Client: The target is a STAS domain-containing protein from Sphingomonas: MPFAADLASQLEQHDAIELDLSAVAEADVSLLQLVCAARRQAERDGKSLRLAMPVHDALAALLERAGFLTDIPSADQNFWFHGDLPR

My starting nanobody is: EVQLLESGGGEVQPGGSLRLSCAASGFTLSTYLMSWYRQAPGKQREWVSTINIGGSFYYAESVKGRFTISRDNAKNTLYLQMSSLRAEDTAVYYCAALYTYESGGISVGSPSNRYWGQGTLVTVKP

In silico complex, binder last:
Amino acid sequence: MPFAADLASQLEQHDAIELDLSAVAEADVSLLQLVCAARRQAERDGKSLRLAMPVHDALAALLERAGFLTDIPSADQNFWFHGDLPR
Amino acid sequence: EVQLLESGGGEVQPGGSLRLSCAASGFTLSTYLMSWYRQAPGKQREWVSTINIGGSFYYAESVKGRFTISRDNAKNTLYLQMSSLRAEDTAVYYCAALYTYESGGISVGSPSNRYWGQGTLVTVKP
């Protein structure tokens, strides 16, 4: 089952979901876009989508390259980094 | 039934070391996302370190280079080796296990499938 459909199904069945992105061997921008889309869907539905831990260094570097960290809102800082923004 | 039992806490001087243990029963520790959290008096519980199912290690910025997470699958036990301890490390330390499943290479869990130990107190004298 494609991840997007599986995640949407999980959000229909649960009020809260945690994602562990550390198991992803190779991440790309399409993964980040998918996570953001799921986050927006959860917000529209009044549900919680969180990360199980702050993103690790490789994923933080990808976020930076993709422009996610420029003038980052506090809500996004809390989502990706649990309030801590690595240098 | 899932149980987590922390031990190894105590009182220590600044710059000292402690090793915390978390004995797991009722499940195989290596099949869960295993983490340490801590809660200082008057503060919210904060994430400290995680070892993922694949064995990779992750640390909060405040403890990088000082703390080392590990697990011993034969003993079904999680460890946190703490070094260069500071007064701000004073907290109750909690072991946590999160059940996850794989979807598209991502581990997915629910807070209702997270289990906590009772905590072990670490006090670093000022």

Consultant: Every structure and outcome here is computed, and none comes from a binding measurement.

Client: Counting sequentially along each chain, the binder's Ser107 in CDR3 rests against the target's Asp20, and their backbones share a hydrogen bond. Would ordering glutamate in place of Ser107 give me a better binder?

Consultant: Yes, a far better one is predicted, and it becomes the running best. Glu107 keeps the backbone bond but loses the packing, while the binder's Glu61 comes near the target's similarly charged Asp57. These contacts do not explain the gain.

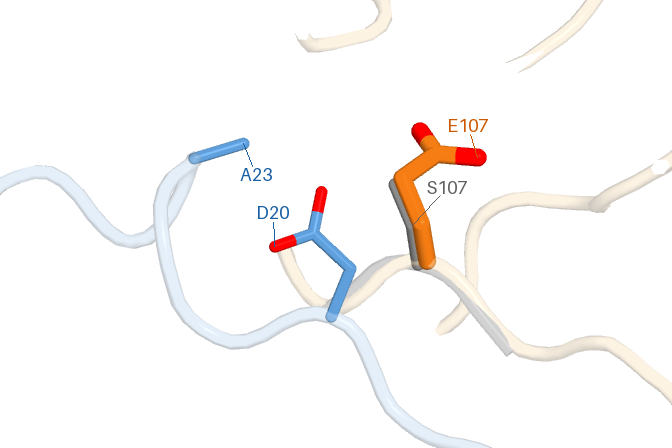
Glutamate (orange) in place of Ser107 (gray), with the target's Asp20 and Ala23 in blue. Each close-up shows one of several predicted models, with close polar atoms joined by dashes; a bond that most other predictions lack is treated as absent in the text.

Client: The binder's Leu98 in CDR3 only grazes the target's Glu18 and Ala52. Would a mutant with lysine in place of Leu98 outcompete the running best?

Consultant: No, it is expected to lose heavily. No reliable bound arrangement emerges. Even with the target's Glu18 nearby, this spot may be too enclosed for a charged side chain.

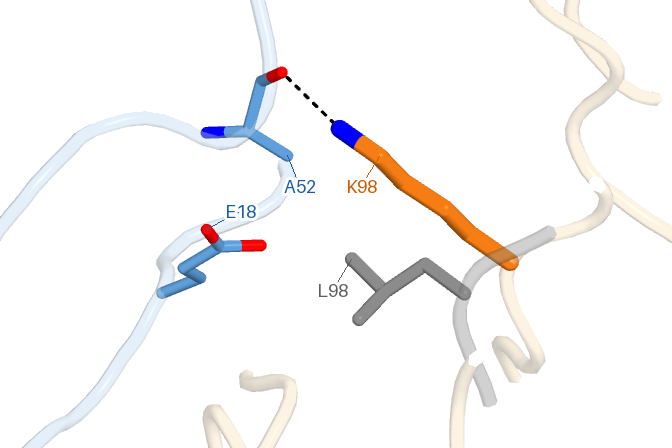
Lysine in place of Leu98, with the target's Glu18 and Ala52.

Client: The binder's Gly109 in CDR3 bonds backbone to backbone with the target's Glu18. Would you expect glutamine in place of Gly109 to destabilise the complex?

Consultant: Yes, severe destabilisation is predicted, with no convincing way to dock. Glutamine can make the same backbone bond in principle, so the site probably depends on glycine's small size or flexibility.

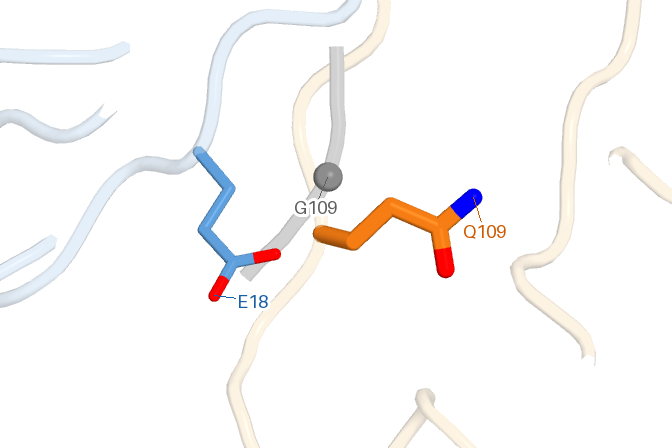
Glutamine in place of Gly109, with the target's Glu18.

Client: In CDR1, the binder's Leu33 lies against the target's Asp20. Would valine in place of Leu33 give me a better binder than I have now?

Consultant: No, the prediction is a far worse binder that cannot be placed on the target with confidence. Valine is shorter and branches closer to the backbone, so it may fail to reach the surface leucine covers.

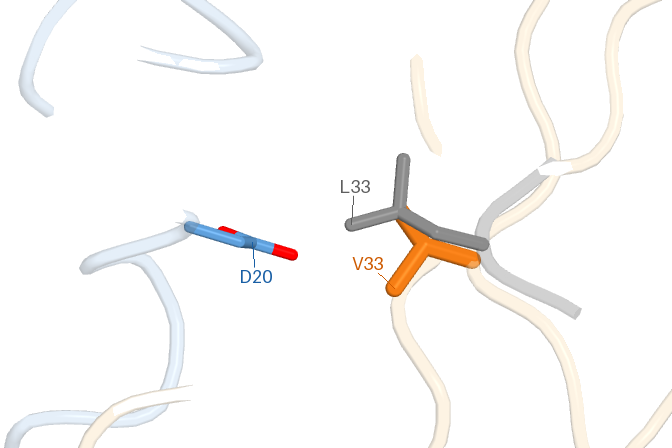
Valine in place of Leu33, with the target's Asp20.

Client: The binder's Asn52 in CDR2 forms a hydrogen bond with the target's Ser22. Would glycine in place of Asn52 beat the running best for the target?

Consultant: No, it is predicted to lose by a wide margin, and its bound position is uncertain. Glycine removes the bonding amide and may also loosen the loop.

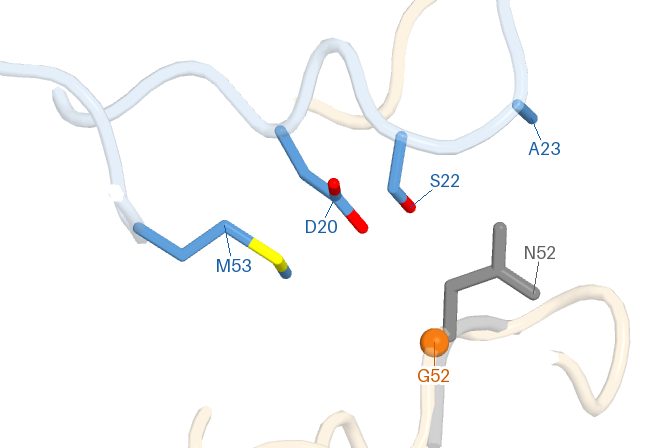
Glycine in place of Asn52, with the target's Asp20, Ser22, Ala23 and Met53.

Client: Also in CDR2, the binder's Thr50 touches the target's Met53. Would glutamate in place of Thr50 destabilise the complex?

Consultant: Yes, the modelled complex is less stable. Glu50 still touches that methionine, and the binder's Tyr101 and Pro111 gain contacts with the target's Asp6 and Ile17, respectively. However, the new carboxylate sits near the target's Asp20, and their repulsion probably outweighs those additions.

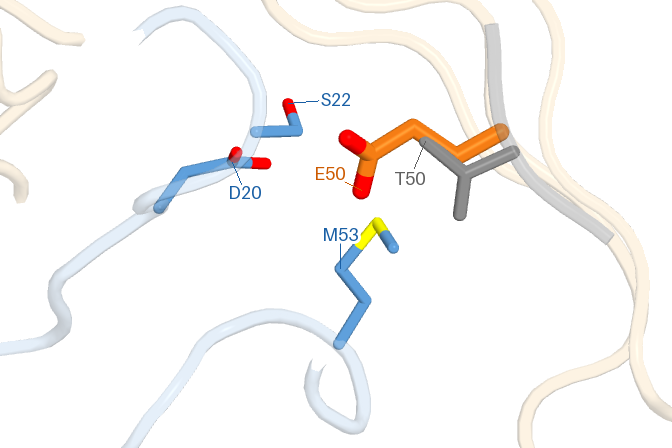
Glutamate in place of Thr50, with the target's Asp20, Ser22 and Met53.

Client: The binder's Ser103 in CDR3 hydrogen-bonds to the target's Asp6, on a helix. Would ordering isoleucine in place of Ser103 get me a better binder?

Consultant: No, a worse one is predicted. Ile103 lies against the target's Phe3, Asp6 and Gln10, and the binder's Ser110 now meets the target's His14. But serine's hydrogen bond is gone, and the binder's Tyr101 loses both its bond and its packing with the target's Gln10. The added bulk seems a poor trade for those polar contacts.

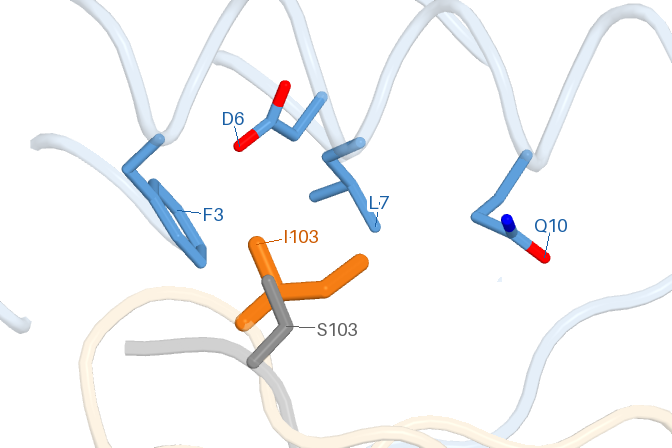
Isoleucine in place of Ser103, with the target's Phe3, Asp6, Leu7 and Gln10.

Client: The binder's Tyr58 in CDR2 contacts the target's Ser22, Met53 and His56, and hydrogen-bonds to that serine's backbone. Would phenylalanine in place of Tyr58 outcompete the running best?

Consultant: Plausibly not; they are predicted to be evenly matched, so tyrosine stays. Phe58 loses the hydrogen bond but keeps the packing, and the binder's Tyr101 gains contact with the target's Asp6. The ring appears to matter more than its hydroxyl.

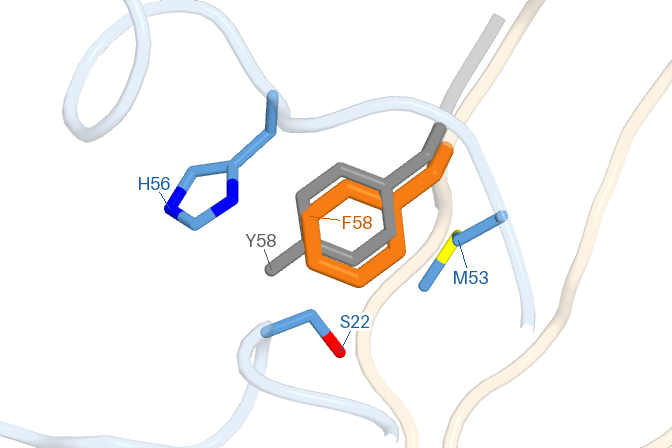
Phenylalanine in place of Tyr58, with the target's Ser22, Met53 and His56.

Client: The binder's Arg114 in CDR3 makes a salt bridge with the target's Glu18. Would you expect glutamine in place of Arg114 to weaken the complex?

Consultant: Yes, the expected loss of stability is large, and no dependable binding mode appears. Glutamine is shorter and neutral, which suggests that arginine's reach and positive charge help anchor the loop.

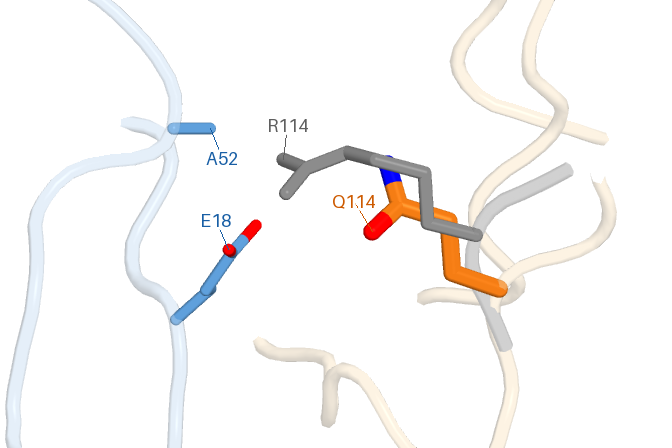
Glutamine in place of Arg114, with the target's Glu18 and Ala52.

Client: The binder's Gly104 in CDR3 just brushes the target's Phe3. Would I get a better binder with leucine in place of Gly104?

Consultant: No, a much worse one is predicted, with no trustworthy placement on the target. Leucine may crowd the interface or disfavor a turn that glycine permits.

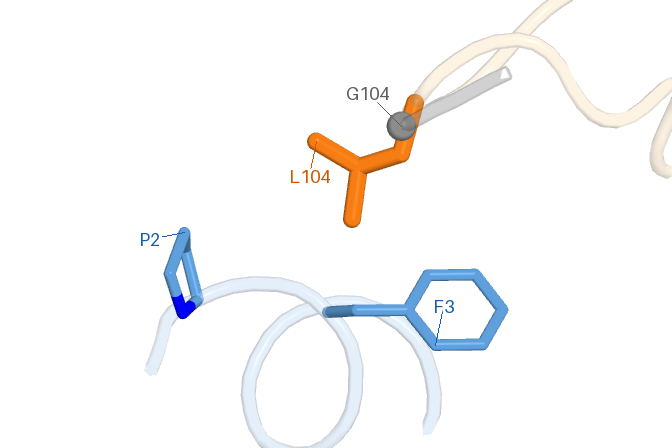
Leucine in place of Gly104, with the target's Pro2 and Phe3.

Client: The binder's Pro111 in CDR3 sits against Ala16 and Glu18 on a target strand. Would a mutant with alanine in place of Pro111 win out over the running best?

Consultant: Yes, it is predicted to win, and the change is carried forward alongside Glu107. Ala111 gives up contact with the target's Glu18 but still touches Ala16 and adds a backbone hydrogen bond to it. Unlike proline, alanine has a backbone NH, which may help extend the pairing along the strand. Elsewhere, the binder's Leu98 and Tyr101 gain packing with the target's Glu18 and Asp6, respectively. The target's Asp57 loses both its unfavorable proximity to the binder's Glu61 and its salt bridge with the binder's Lys64.

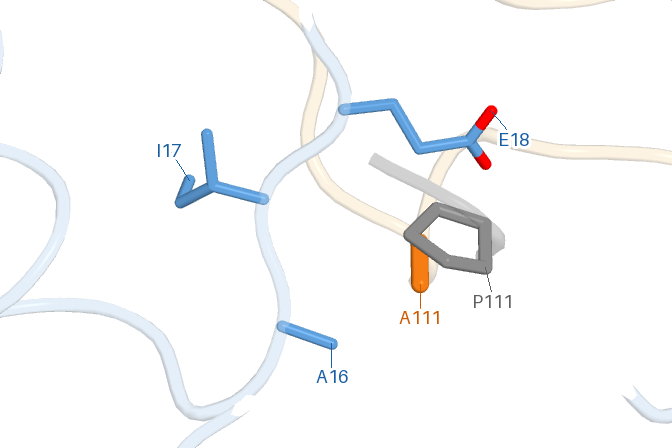
Alanine in place of Pro111, with the target's Ala16, Ile17 and Glu18.

Client: The binder's Glu107 has that backbone bond to the target's Asp20. Would aspartate in place of Glu107 destabilise the complex?

Consultant: Yes, lower stability is predicted. The backbone bond survives, but the shorter side chain puts its negative charge close to the target's Asp20. Glutamate's extra length probably lets it hold that charge farther away.

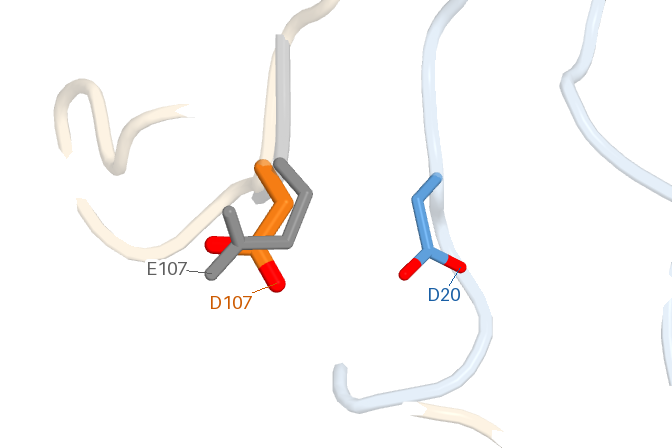
Aspartate in place of Glu107, with the target's Asp20.

Client: The binder's Tyr101 in CDR3 now lies against the target's Asp6 and Gln10 and hydrogen-bonds to both. Would ordering asparagine in place of Tyr101 improve my binder?

Consultant: No, expect a worse binder. Asn101 makes no lasting contact with the target, and the binder's Ile106 loses touch with the target's Leu19. Asparagine can form hydrogen bonds but is probably too short to reach the helix.

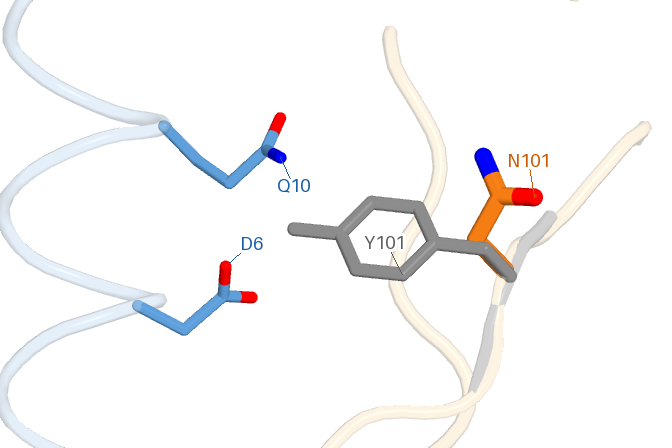
Asparagine in place of Tyr101, with the target's Asp6 and Gln10.

Client: Returning to the binder's Asn52 and its bond with the target's Ser22, would tryptophan in place of Asn52 outcompete the running best?

Consultant: No, it is predicted to fall far behind, without a credible docked structure. Since glycine also fares badly, the site seems to need a modest polar side chain that can bond without crowding.

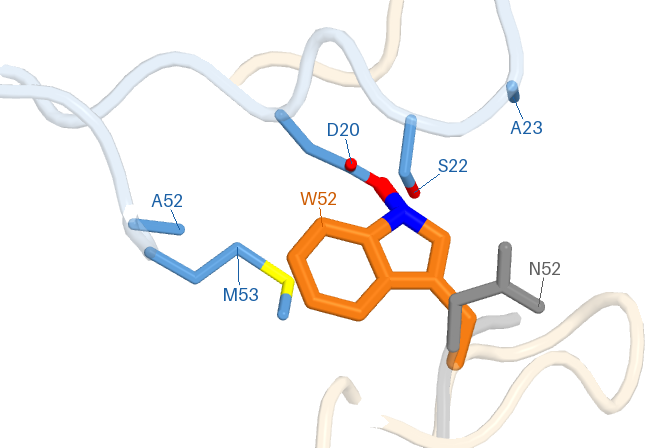
Tryptophan in place of Asn52, with the target's Asp20, Ser22, Ala23, Ala52 and Met53.

Client: The binder's Ile106 in CDR3 nestles among the target's Phe3, Leu19, Leu21, Val24 and Leu31. Would you expect valine in place of Ile106 to destabilise the complex?

Consultant: No, the complex is predicted to be more stable, and this mutant becomes the running best. Val106 keeps the target's Phe3, Leu19 and Leu21 but lets go of Val24 and Leu31, and the binder's Tyr58 loses its bond to the target's Ser22 backbone. A smaller hydrophobic group may fit with less strain, though the contacts alone do not account for the gain.

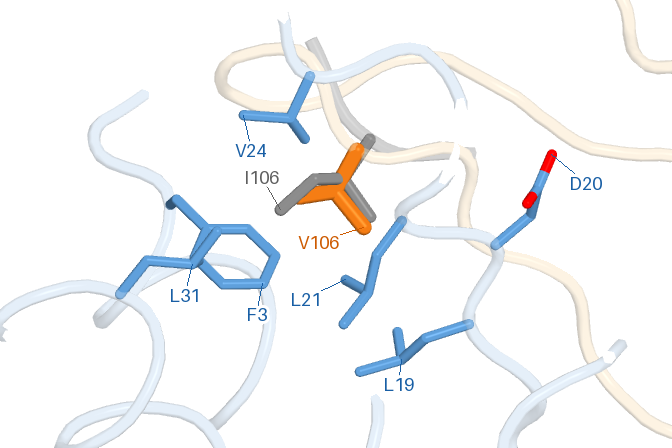
Valine in place of Ile106, with the target's Phe3, Leu19, Leu21, Val24 and Leu31.

Client: The binder's Gly105 in CDR3 lightly touches the target's Ala23 and Val24. Would methionine in place of Gly105 give me a better binder than I have now?

Consultant: No, the prediction is far worse. Met105 only skims the target's Val24. The binder's Lys64 regains its salt bridge to the target's Asp57, but the binder's Tyr101 and Val106 lose hold of the target's Asp6 and Leu19, respectively. A long side chain here probably distorts the loop while adding little contact of its own.

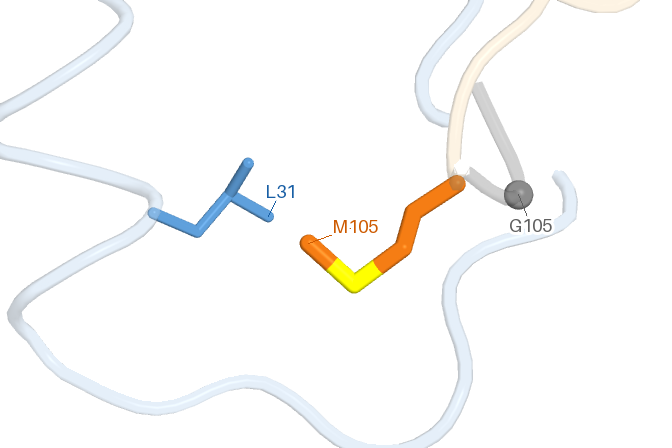
Methionine in place of Gly105, with the target's Leu31.

Client: The binder's Arg114 leans on the target's Glu18 as well as forming the salt bridge. Would phenylalanine in place of Arg114 beat the running best?

Consultant: No, it is expected to lose badly. Phe114 still touches that glutamate, but the salt bridge disappears and the binder shifts on the target. Together with the glutamine mutant, this suggests that the positive charge is what matters.

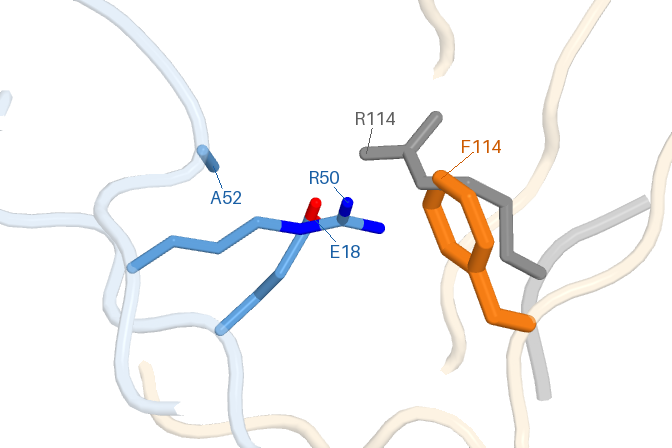
Phenylalanine in place of Arg114, with the target's Glu18, Arg50 and Ala52.

Client: Which design comes out best overall?

Consultant: The one with valine in place of Ile106, glutamate in place of Ser107 and alanine in place of Pro111. It is predicted to bind far better than the start, with a confidently modelled interface. Its sequence is: EVQLLESGGGEVQPGGSLRLSCAASGFTLSTYLMSWYRQAPGKQREWVSTINIGGSFYYAESVKGRFTISRDNAKNTLYLQMSSLRAEDTAVYYCAALYTYESGGVEVGSASNRYWGQGTLVTVKP

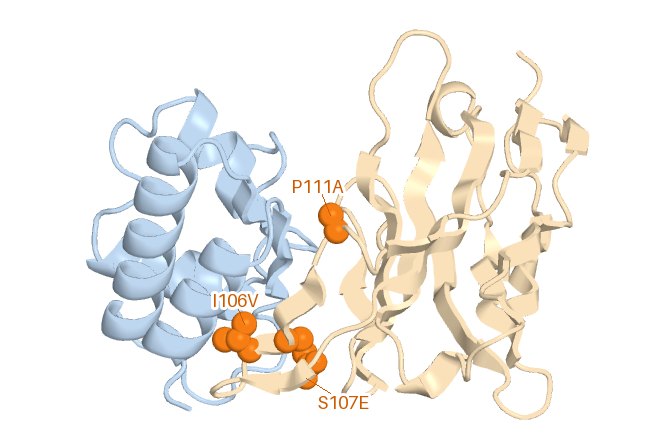
The whole final complex, with the target pale blue, the binder pale orange and the side chains that differ from the start as orange spheres.

Client: So what does this target want from a binder?

Consultant: The predictions favor a CDR3 that pairs with the target's strand, with the binder's Glu107, Gly109 and Ala111 making backbone bonds to the target's Asp20, Glu18 and Ala16, respectively. They also favor a compact hydrophobic residue at binder position 106, against the target's Phe3, Leu19 and Leu21, and a positive charge at 114, facing the target's Glu18. The target's helix suits the binder's long, aromatic Tyr101 and small, polar Ser103.

Outside CDR3, the modelled interface uses the binder's Leu33 against the target's Asp20, the amide of the binder's Asn52 at the target's Ser22, and the binder's Trp47, Thr50 and Tyr58 around the target's Met53. Phenylalanine serves about equally well at 58.

The predictions argue against bulky replacements for the binder's Gly104, Gly105 and Gly109, lysine at 98, shorter side chains at 33 or 101, and a neutral residue at 114. They also disfavor acidic groups held close to the target's Asp20, as with glutamate at binder position 50 or aspartate at 107.